# Designing a minibinder for a Streptomyces acyl carrier protein

The target is an acyl carrier protein from Streptomyces.

Target sequence: MSDAVLAVLIDTLVTRFDTPPGSADAHTSLGETAVDSLALVELGLILEERLGTPVPEGVLHPEQTLREAAQALAALHSSGPAPVSAPPAFS

Starting binder: SNNETPEERAERKIKRLANGGREEIAEIEANAGEMGGEEVERKIKRVFQRFRRLVREIWREARAQQ

In silico complex, binder last:
Amino acid sequence: MSDAVLAVLIDTLVTRFDTPPGSADAHTSLGETAVDSLALVELGLILEERLGTPVPEGVLHPEQTLREAAQALAALHSSGPAPVSAPPAFS
Amino acid sequence: SNNETPEERAERKIKRLANGGREEIAEIEANAGEMGGEEVERKIKRVFQRFRRLVREIWREARAQQ
């Protein structure tokens, strides 16, 4: 559940946001990954596509650890009155 | 759910990115007292360069879906 989302988050940071492999883990904050305000928006858009659920503004913020961010993202799947079955914005 | 055209989806993403870019510029300006003027200018220029690249990529993808 959130462990799978954490893996997707870390992979995205490594592949798209210049995060060296192995340099970030569950206790790293988003702010430590050199993710700025523009990057956080871009990250949310990529994760919306990869996770198949809308990622509203404000879900991700730099004070979160990666574990906290993954938990917030995982909660999006379980929170809607109807599960999101529509493809993400870039799918 | 929504029935966005590829163009409408691109516009929504660009609006969110533009807002993120404005926030980053505001943060750079808020910290400007701790930086030299060349560093402030370089950071702001990089925000615009990155935003331009992202906008170009978003429109490329939108056109590929037509």

All structures and binding effects here are computed, not measured.

## The helices facing target Leu38 and Glu42

Is Gly20Ala/Leu54Asp predicted to bind less well than the starting design, whose first-helix Gly20 grazes target Ser37, Leu38 and Val41 while second-helix Leu54 rests against target Glu42?

Yes, it is predicted to bind far less well. The binder docks differently, and neither new residue holds a contact. A methyl group may crowd position 20, or aspartate may repel target Glu42. The starting design remains the reference, meaning the best design so far, from which each mutant is made.

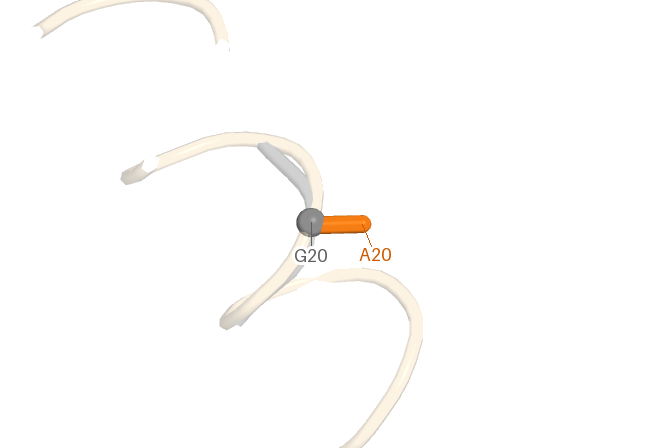
Gly20Ala, with the old binder overlaid on the new pose: old side chains are gray, new ones orange and target residues blue, though none is near enough here. Throughout, dashed lines are the polar contacts of just the one model drawn; the description keeps to bonds found in a majority of the models.

Does Gly20Glu/Glu27Gln/Gln65Arg weaken the predicted interaction, given that the binder's Gly20 skims the target, Glu27 hydrogen-bonds to target Ser37 and Gln65 has no lasting partner?

Yes, the modelled interaction weakens greatly. The binder shifts position, with none of the new residues engaged. Glutamate may not fit where glycine allows a close approach.

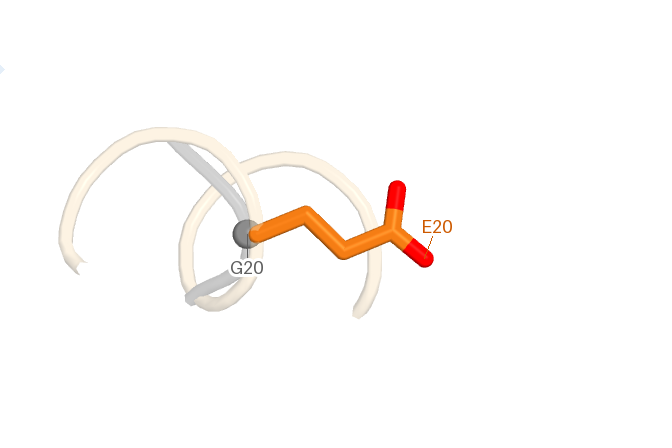
Gly20Glu, with the old binder overlaid on the new pose and no target residue within drawing range.

How does modelled binding shift, if at all, with Arg9Val/Leu17Phe/Arg50Ala? The binder's Arg9 is unengaged, Leu17 nestles among target Leu38, Val41, Glu42 and Leu45, and Arg50 salt-bridges target Asp36 and Glu42 while touching Leu38 and Ala39.

Predicted binding shifts sharply downward, and no reliable complex emerges. Alanine cannot replace arginine's charge pairs, and phenylalanine may be too bulky for leucine's niche.

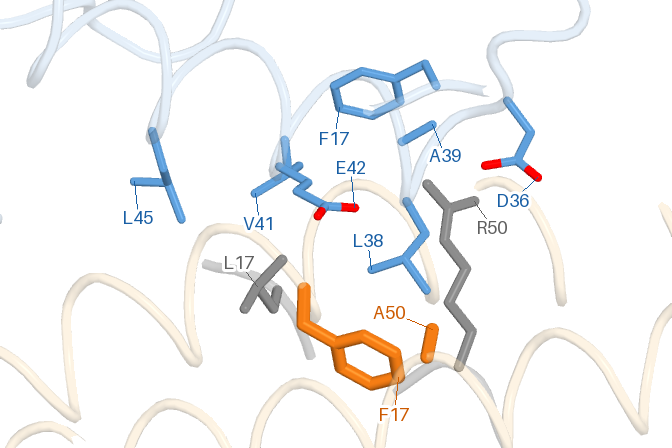
Arg50Ala and Leu17Phe, overlaid on the earlier pose, with target Asp36, Leu38, Val41, Glu42 and Leu45.

What happens to computed binding with Arg16Met/Gly21Ala/Gln49Arg? The binder's Arg16 lies against target Leu45 and Glu57, salt-bridges Glu48 and Glu57, and hydrogen-bonds to the Val55 backbone. Binder Gly21 grazes target Leu38, while binder Gln49 is unengaged.

It is predicted to go up, and this mutant becomes the reference. Met16 gives up the polar bonds but still touches target Leu45 and Glu57, Ala21 meets target Leu38, and binder Asn19 gains a hydrogen bond to target Glu57. Arg49 stays unengaged. Better nonpolar packing may outweigh the lost salt bridges, though no single swap can be credited.

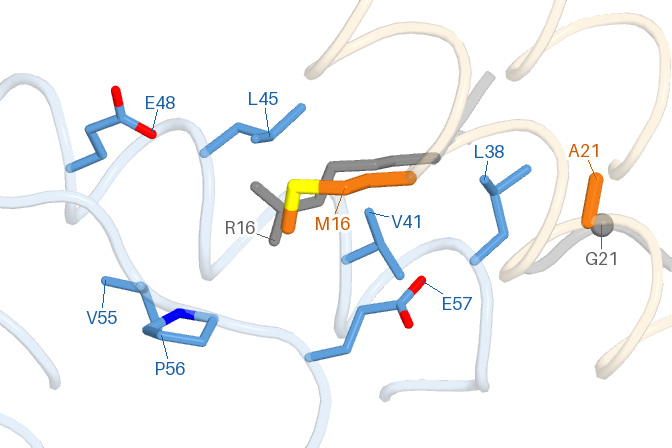
Arg16Met and Gly21Ala with target Leu38, Leu45, Glu48, Val55 and Glu57.

## Around target Asp36, Ser37 and Leu38

How does Glu23Pro/Phe51Leu compare with the reference, whose Glu23 and Phe51 lightly brush target Ser37 and Leu38, respectively?

It is expected to underperform. Both new residues sit closer to those partners, and binder Gly20 gains backbone hydrogen bonds to them. However, binder Leu17 and Ala21 lose target Leu38, binder Arg50 loses target Ala39, and binder Arg53 nears the like-charged target Arg16. Proline may distort the first helix.

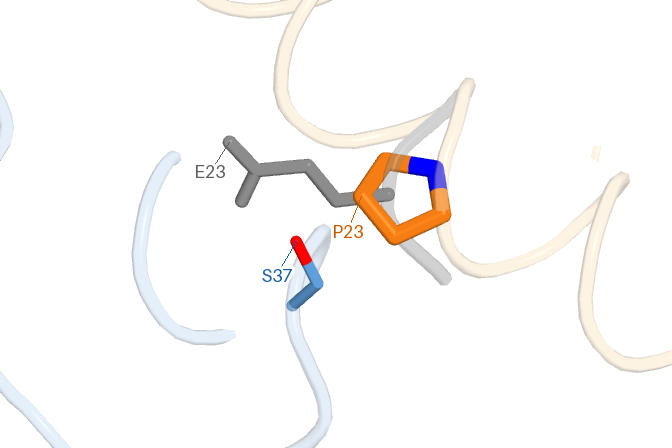
Glu23Pro with target Ser37.

Is Arg9Lys/Glu24Asn/Glu27Gln expected to bind less well than the reference? The binder's Arg9 has no steady partner, Glu24 presses against the like-charged target Asp36 and hydrogen-bonds to the Ser37 backbone, and binder Glu27 also bonds to that serine.

No, it is predicted to bind about as well, and the reference stays. Lys9 salt-bridges target Glu49, and Asn24 hydrogen-bonds to target Asp36 and the backbone of Ser37 and Leu38. Gln27 releases target Ser37, which binder Glu23 picks up. Gains and losses may cancel.

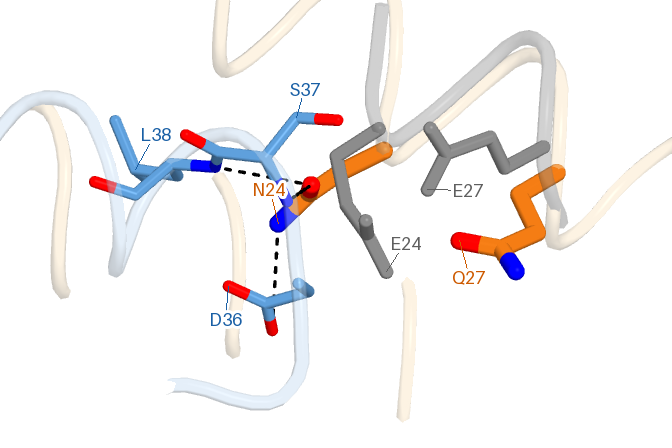
Glu24Asn and Glu27Gln with target Asp36, Ser37 and Leu38.

Does Gly20Asn/Glu24Lys/Val47Ala weaken the modelled interaction, given that the binder's Gly20 and Val47 both graze target Leu38 and its Glu24 contacts target Asp36 and Ser37?

Yes, the computed interaction is much weaker, with no dependable pose. Lysine might seem suited to target Asp36, but crowding at binder position 20 could override any benefit.

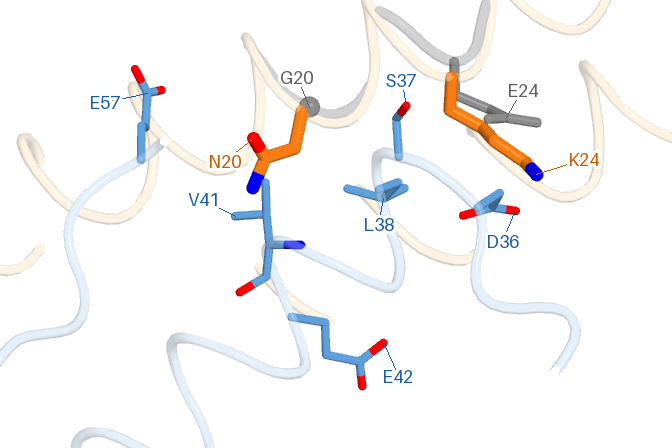
Glu24Lys and Gly20Asn, overlaid on the earlier pose, with target Asp36, Ser37, Leu38 and Val41.

How does computed binding shift, if at all, with Arg9Gln/Phe51Gln/Ile58Asp, where only Phe51 of the old residues reaches the target, brushing its Leu38?

Predicted binding falls steeply, and the binder's placement is uncertain. Making two hydrophobic residues polar may loosen the packing between the binder's own helices.

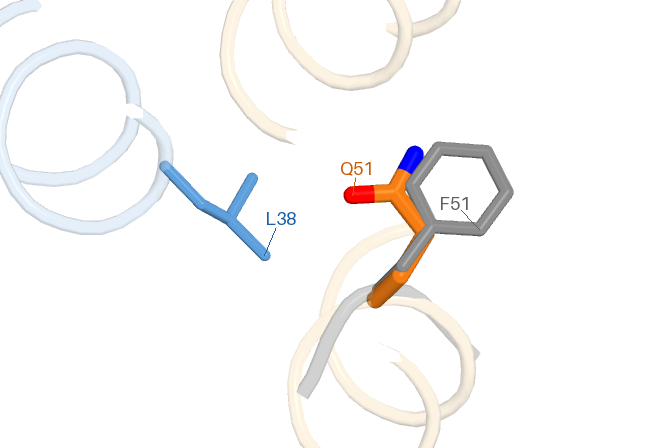
Phe51Gln, overlaid on the earlier pose, with target Leu38.

## Along the target helix, from Glu49 back to Ser37

What happens to modelled binding with Lys13Val/Glu27Leu/Leu54His? The binder's Lys13 touches target Leu45 and salt-bridges Glu49, its Glu27 bonds to target Ser37, and its Leu54 leans on target Glu42.

It is predicted to drop a long way. The binder adopts another pose in which all three positions lose their contacts, plausibly because several separate anchors go at once.

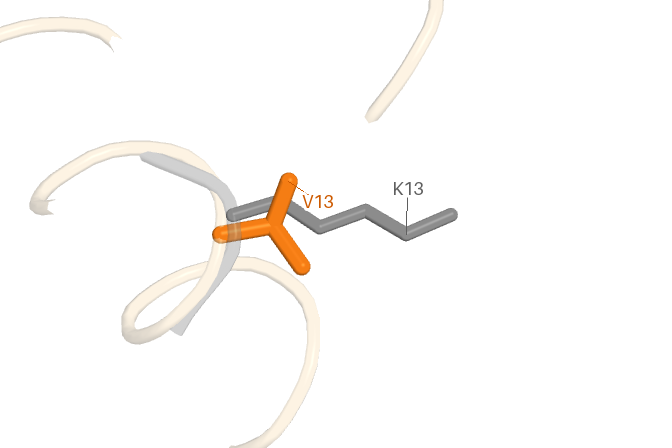
Lys13Val, with the old binder overlaid on the new pose and no target residue near enough to draw.

How does Lys13Tyr/Glu24Gln compare with the reference, whose Lys13 engages target Leu45 and Glu49 and whose Glu24 engages target Asp36 and Ser37?

It is expected to underperform badly, and yields no trustworthy pose. Losing lysine's salt bridge could matter, but there are no contacts to settle the cause.

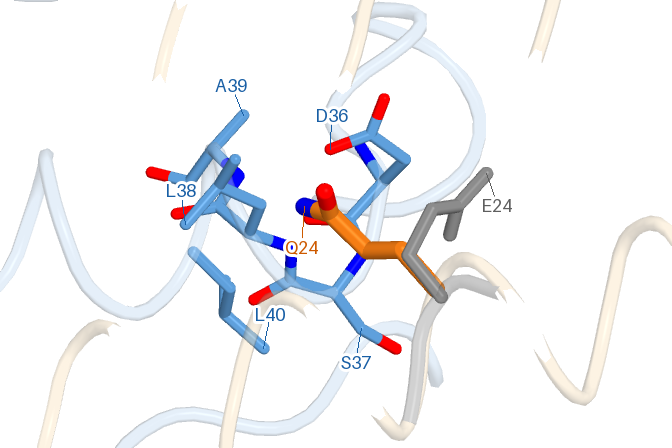
Glu24Gln, overlaid on the earlier pose, with target Asp36, Ser37 and Leu38.

Is Ser1Arg/Arg12Lys/Ile58Ser predicted to bind less well than the reference, where Arg12 salt-bridges target Glu48 and the binder's Ser1 and Ile58 hold no contact?

Yes, predicted binding is far poorer, without a settled pose. Lysine keeps the charge but lacks arginine's reach and forked tip, and serine at 58 may undermine the binder's fold.

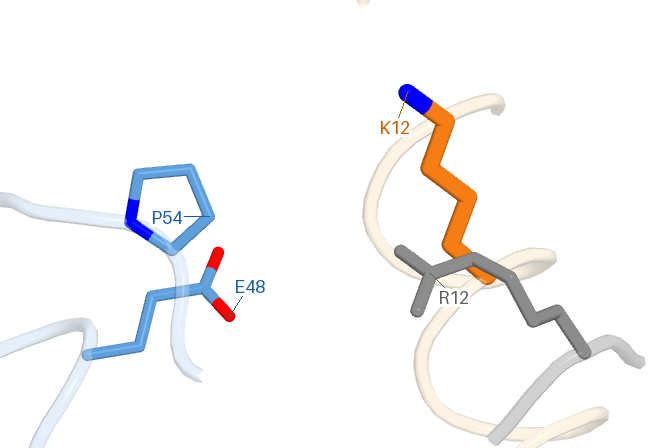
Arg12Lys with target Glu48 and Pro54.

Does Glu23Arg/Glu24Gln weaken the predicted interaction, given that the binder's Glu23 skims target Ser37 and its Glu24 bonds to that serine's backbone beside the acidic target Asp36?

No, the modelled interaction tightens, making this the new reference. Gln24 hydrogen-bonds to target Asp36 and the Leu38 backbone, and Arg23 grazes target Ser37, Val41 and Glu57, although binder Ala21 loses its packing against target Leu38. Removing negative charge opposite an acidic surface probably helps. Glu24Gln also appears in Lys13Tyr/Glu24Gln, which fares badly, so its companions matter.

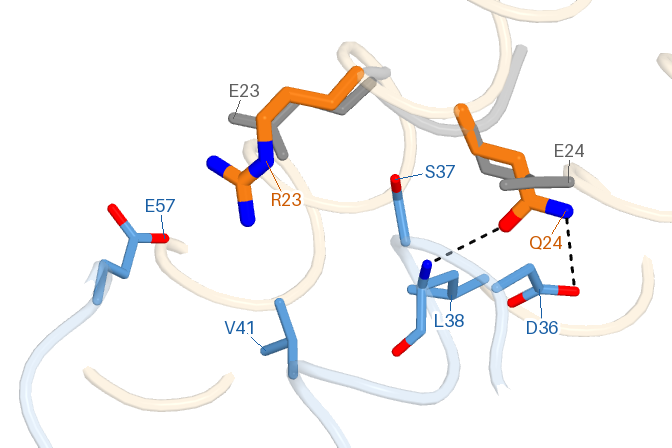
Glu24Gln and Glu23Arg with target Asp36, Ser37, Leu38, Val41 and Glu57.

How does predicted binding shift, if at all, with Leu17Met/Gln24Ile/Glu61Lys? The binder's Leu17 sits against target Leu38, Val41 and Leu45, its Gln24 bonds to target Asp36 and Leu38, and its Glu61 lies near the like-charged target Glu49.

Computed binding shifts far downward. Met17 keeps the same partners and Lys61 gains a salt bridge to target Glu49, but Ile24 makes no hydrogen bonds and binder Arg50 loses its bridge to target Glu42. Covering polar target groups with isoleucine may cost more than the new charge pair returns.

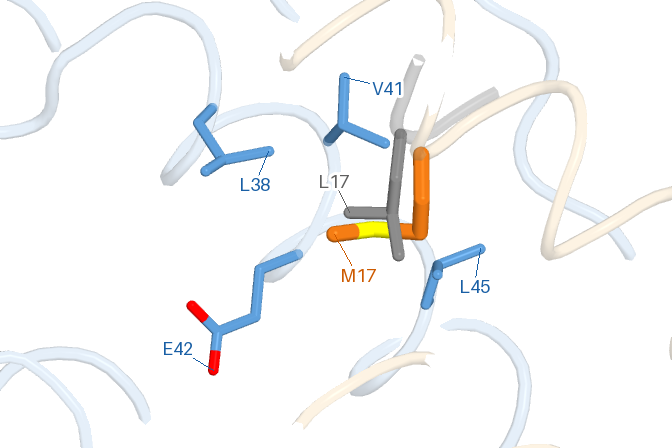
Leu17Met with target Leu38, Val41, Glu42 and Leu45.

What happens to computed binding with Glu11Val/Lys13Tyr/Arg46Asn, where only Lys13 of the old residues holds the target, at its Leu45 and Glu49?

It is predicted to rise, and the mutant becomes the reference. Tyr13 lies against target Leu45 and Glu48 and hydrogen-bonds to Glu48 and Glu49. Binder Val11 and Asn46 are unengaged, and Arg50 loses its bridge to target Glu42. A ring with a hydroxyl plausibly suits a leucine bordered by acids. Yet Tyr13 and Gln24 fare badly together without Arg23, Val11 and Asn46, a dependence the contacts do not explain.

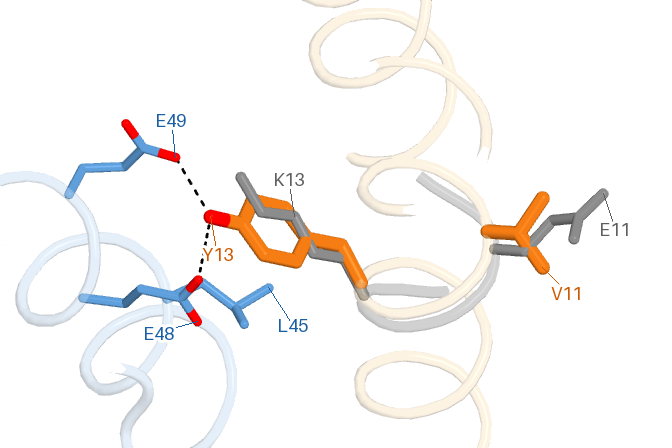
Lys13Tyr and Glu11Val with target Leu45, Glu48 and Glu49.

## The acidic rim and the patch it surrounds

How does Arg12Asn/Glu27Asn/Leu54Phe compare with the reference, where the three old residues respectively salt-bridge target Glu48, hydrogen-bond to Ser37 and touch Glu42?

It is expected to fall far short, with no convincing pose. The asparagines may be too short to reach those partners, and phenylalanine may crowd the second helix's contact.

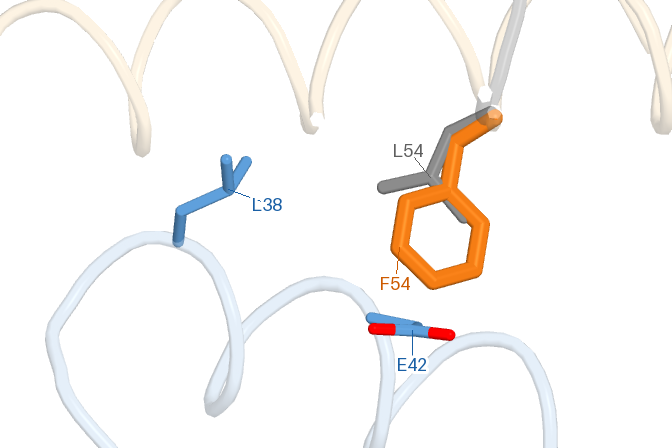
Leu54Phe, overlaid on the earlier pose, with target Leu38 and Glu42.

Is Arg12Asn/Arg23Asp/Gln24Leu expected to bind less well than the reference, whose Arg12 and Arg23 now pair with target Glu48 and Glu57, and whose Gln24 touches target Asp36 and bonds to the Ser37 backbone?

Yes, it is predicted to bind much less well. Both salt bridges and the hydrogen bond vanish, though Leu24 still touches target Asp36. Binder Arg9 takes over target Glu48, and binder Ile58 replaces Met16 and Leu17 against target Leu45. Losing positive charge probably loosens the first helix's hold.

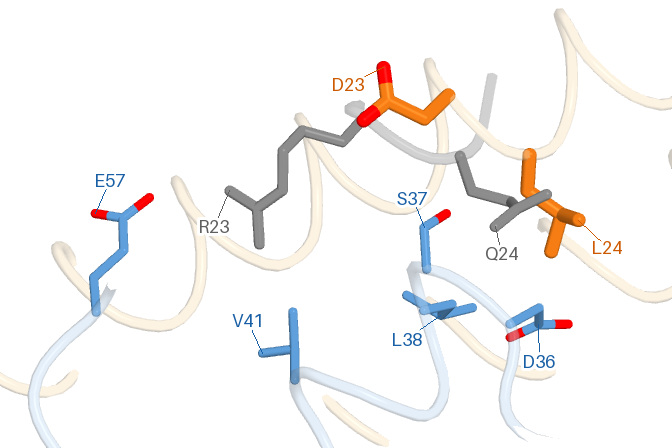
Gln24Leu and Arg23Asp with target Asp36, Ser37, Leu38 and Glu57.

Does Met16Tyr/Gly20Asn weaken the computed interaction, given that the binder's Met16 rests on target Leu45 and Glu57 and its Gly20 skims target Ser37, Leu38, Val41 and Glu57?

Yes, the predicted interaction weakens severely, and no pose is reliable. Both swaps add bulk, which may hold the first helix away from the target.

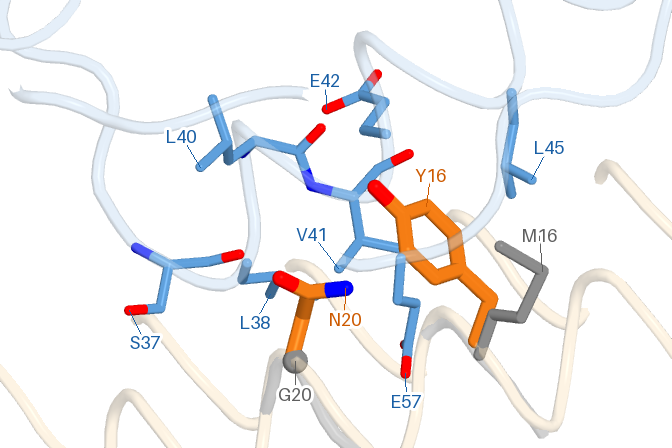
Met16Tyr and Gly20Asn, overlaid on the earlier pose, with target Ser37, Leu38, Val41, Leu45 and Glu57.

How does predicted binding shift, if at all, with Tyr13Leu/Met16Lys/Leu54Glu? The binder's Tyr13 engages target Leu45, Glu48 and Glu49, its Met16 touches target Leu45 and Glu57, and its Leu54 meets target Glu42.

Modelled binding drops sharply, leaving the pose unresolved. Leucine cannot make tyrosine's hydrogen bonds, lysine puts charge near target Leu45, and glutamate may repel target Glu42. Any of these could contribute.

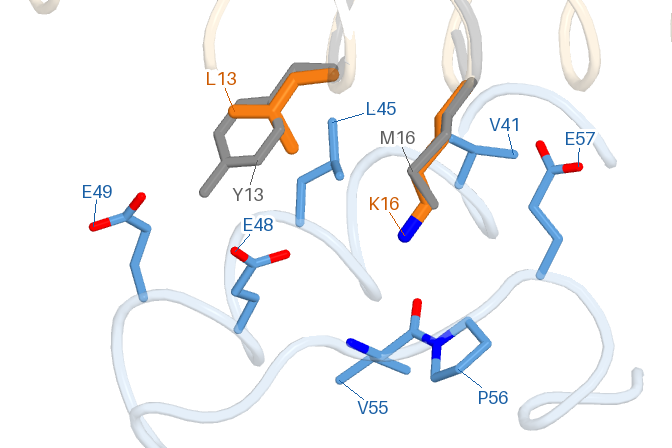
Tyr13Leu and Met16Lys, overlaid on the earlier pose, with target Leu45, Glu48, Glu49 and Glu57.

## The whole interface

Which design comes out best?

It carries Arg16Met/Gly21Ala/Gln49Arg, Glu23Arg/Glu24Gln and Glu11Val/Lys13Tyr/Arg46Asn. It is predicted to bind far better than the starting design, with a confidently modelled interface.

Final binder: SNNETPEERAVRYIKMLANGARRQIAEIEANAGEMGGEEVERKIKNVFRRFRRLVREIWREARAQQ

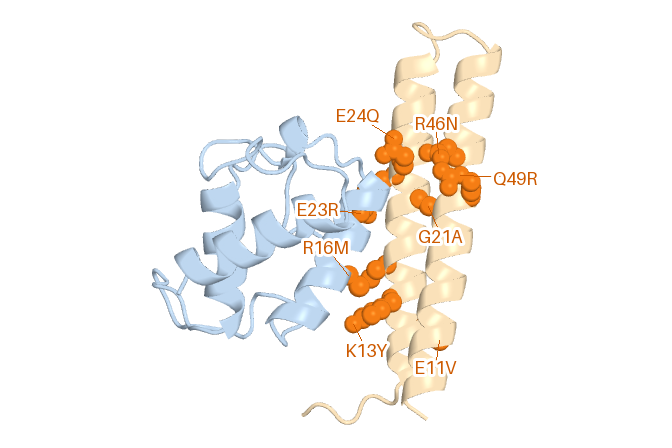
The final complex, with the target pale blue, the binder pale orange and side chains that differ from the start as orange spheres.

What does this target want from a binder?

The predictions favor a nonpolar center, with binder Leu17 and Met16 covering the patch formed by target Leu38, Val41 and Leu45. Gly20 appears to let the binder's first helix lie close, while its Leu54 rests on target Glu42. Around that center, they favor positive or hydrogen-bonding binder residues facing the target's acids: Arg12 for Glu48, Arg23 for Glu57, Arg50 for Asp36 and, in this background, Tyr13 for Glu48 and Glu49. Binder Gln24 offers a neutral amide to target Asp36 and Ser37, and binder Glu27 adds a seemingly replaceable bond to that serine.

They disfavor enlarging binder Gly20, replacing Arg12 or Leu54, placing proline or an acid at 23 or a hydrophobic residue at 24, and making Ile58 polar. Because every mutant combines swaps, these preferences are inferences, and a swap that fares poorly in one combination can belong to a better design in another.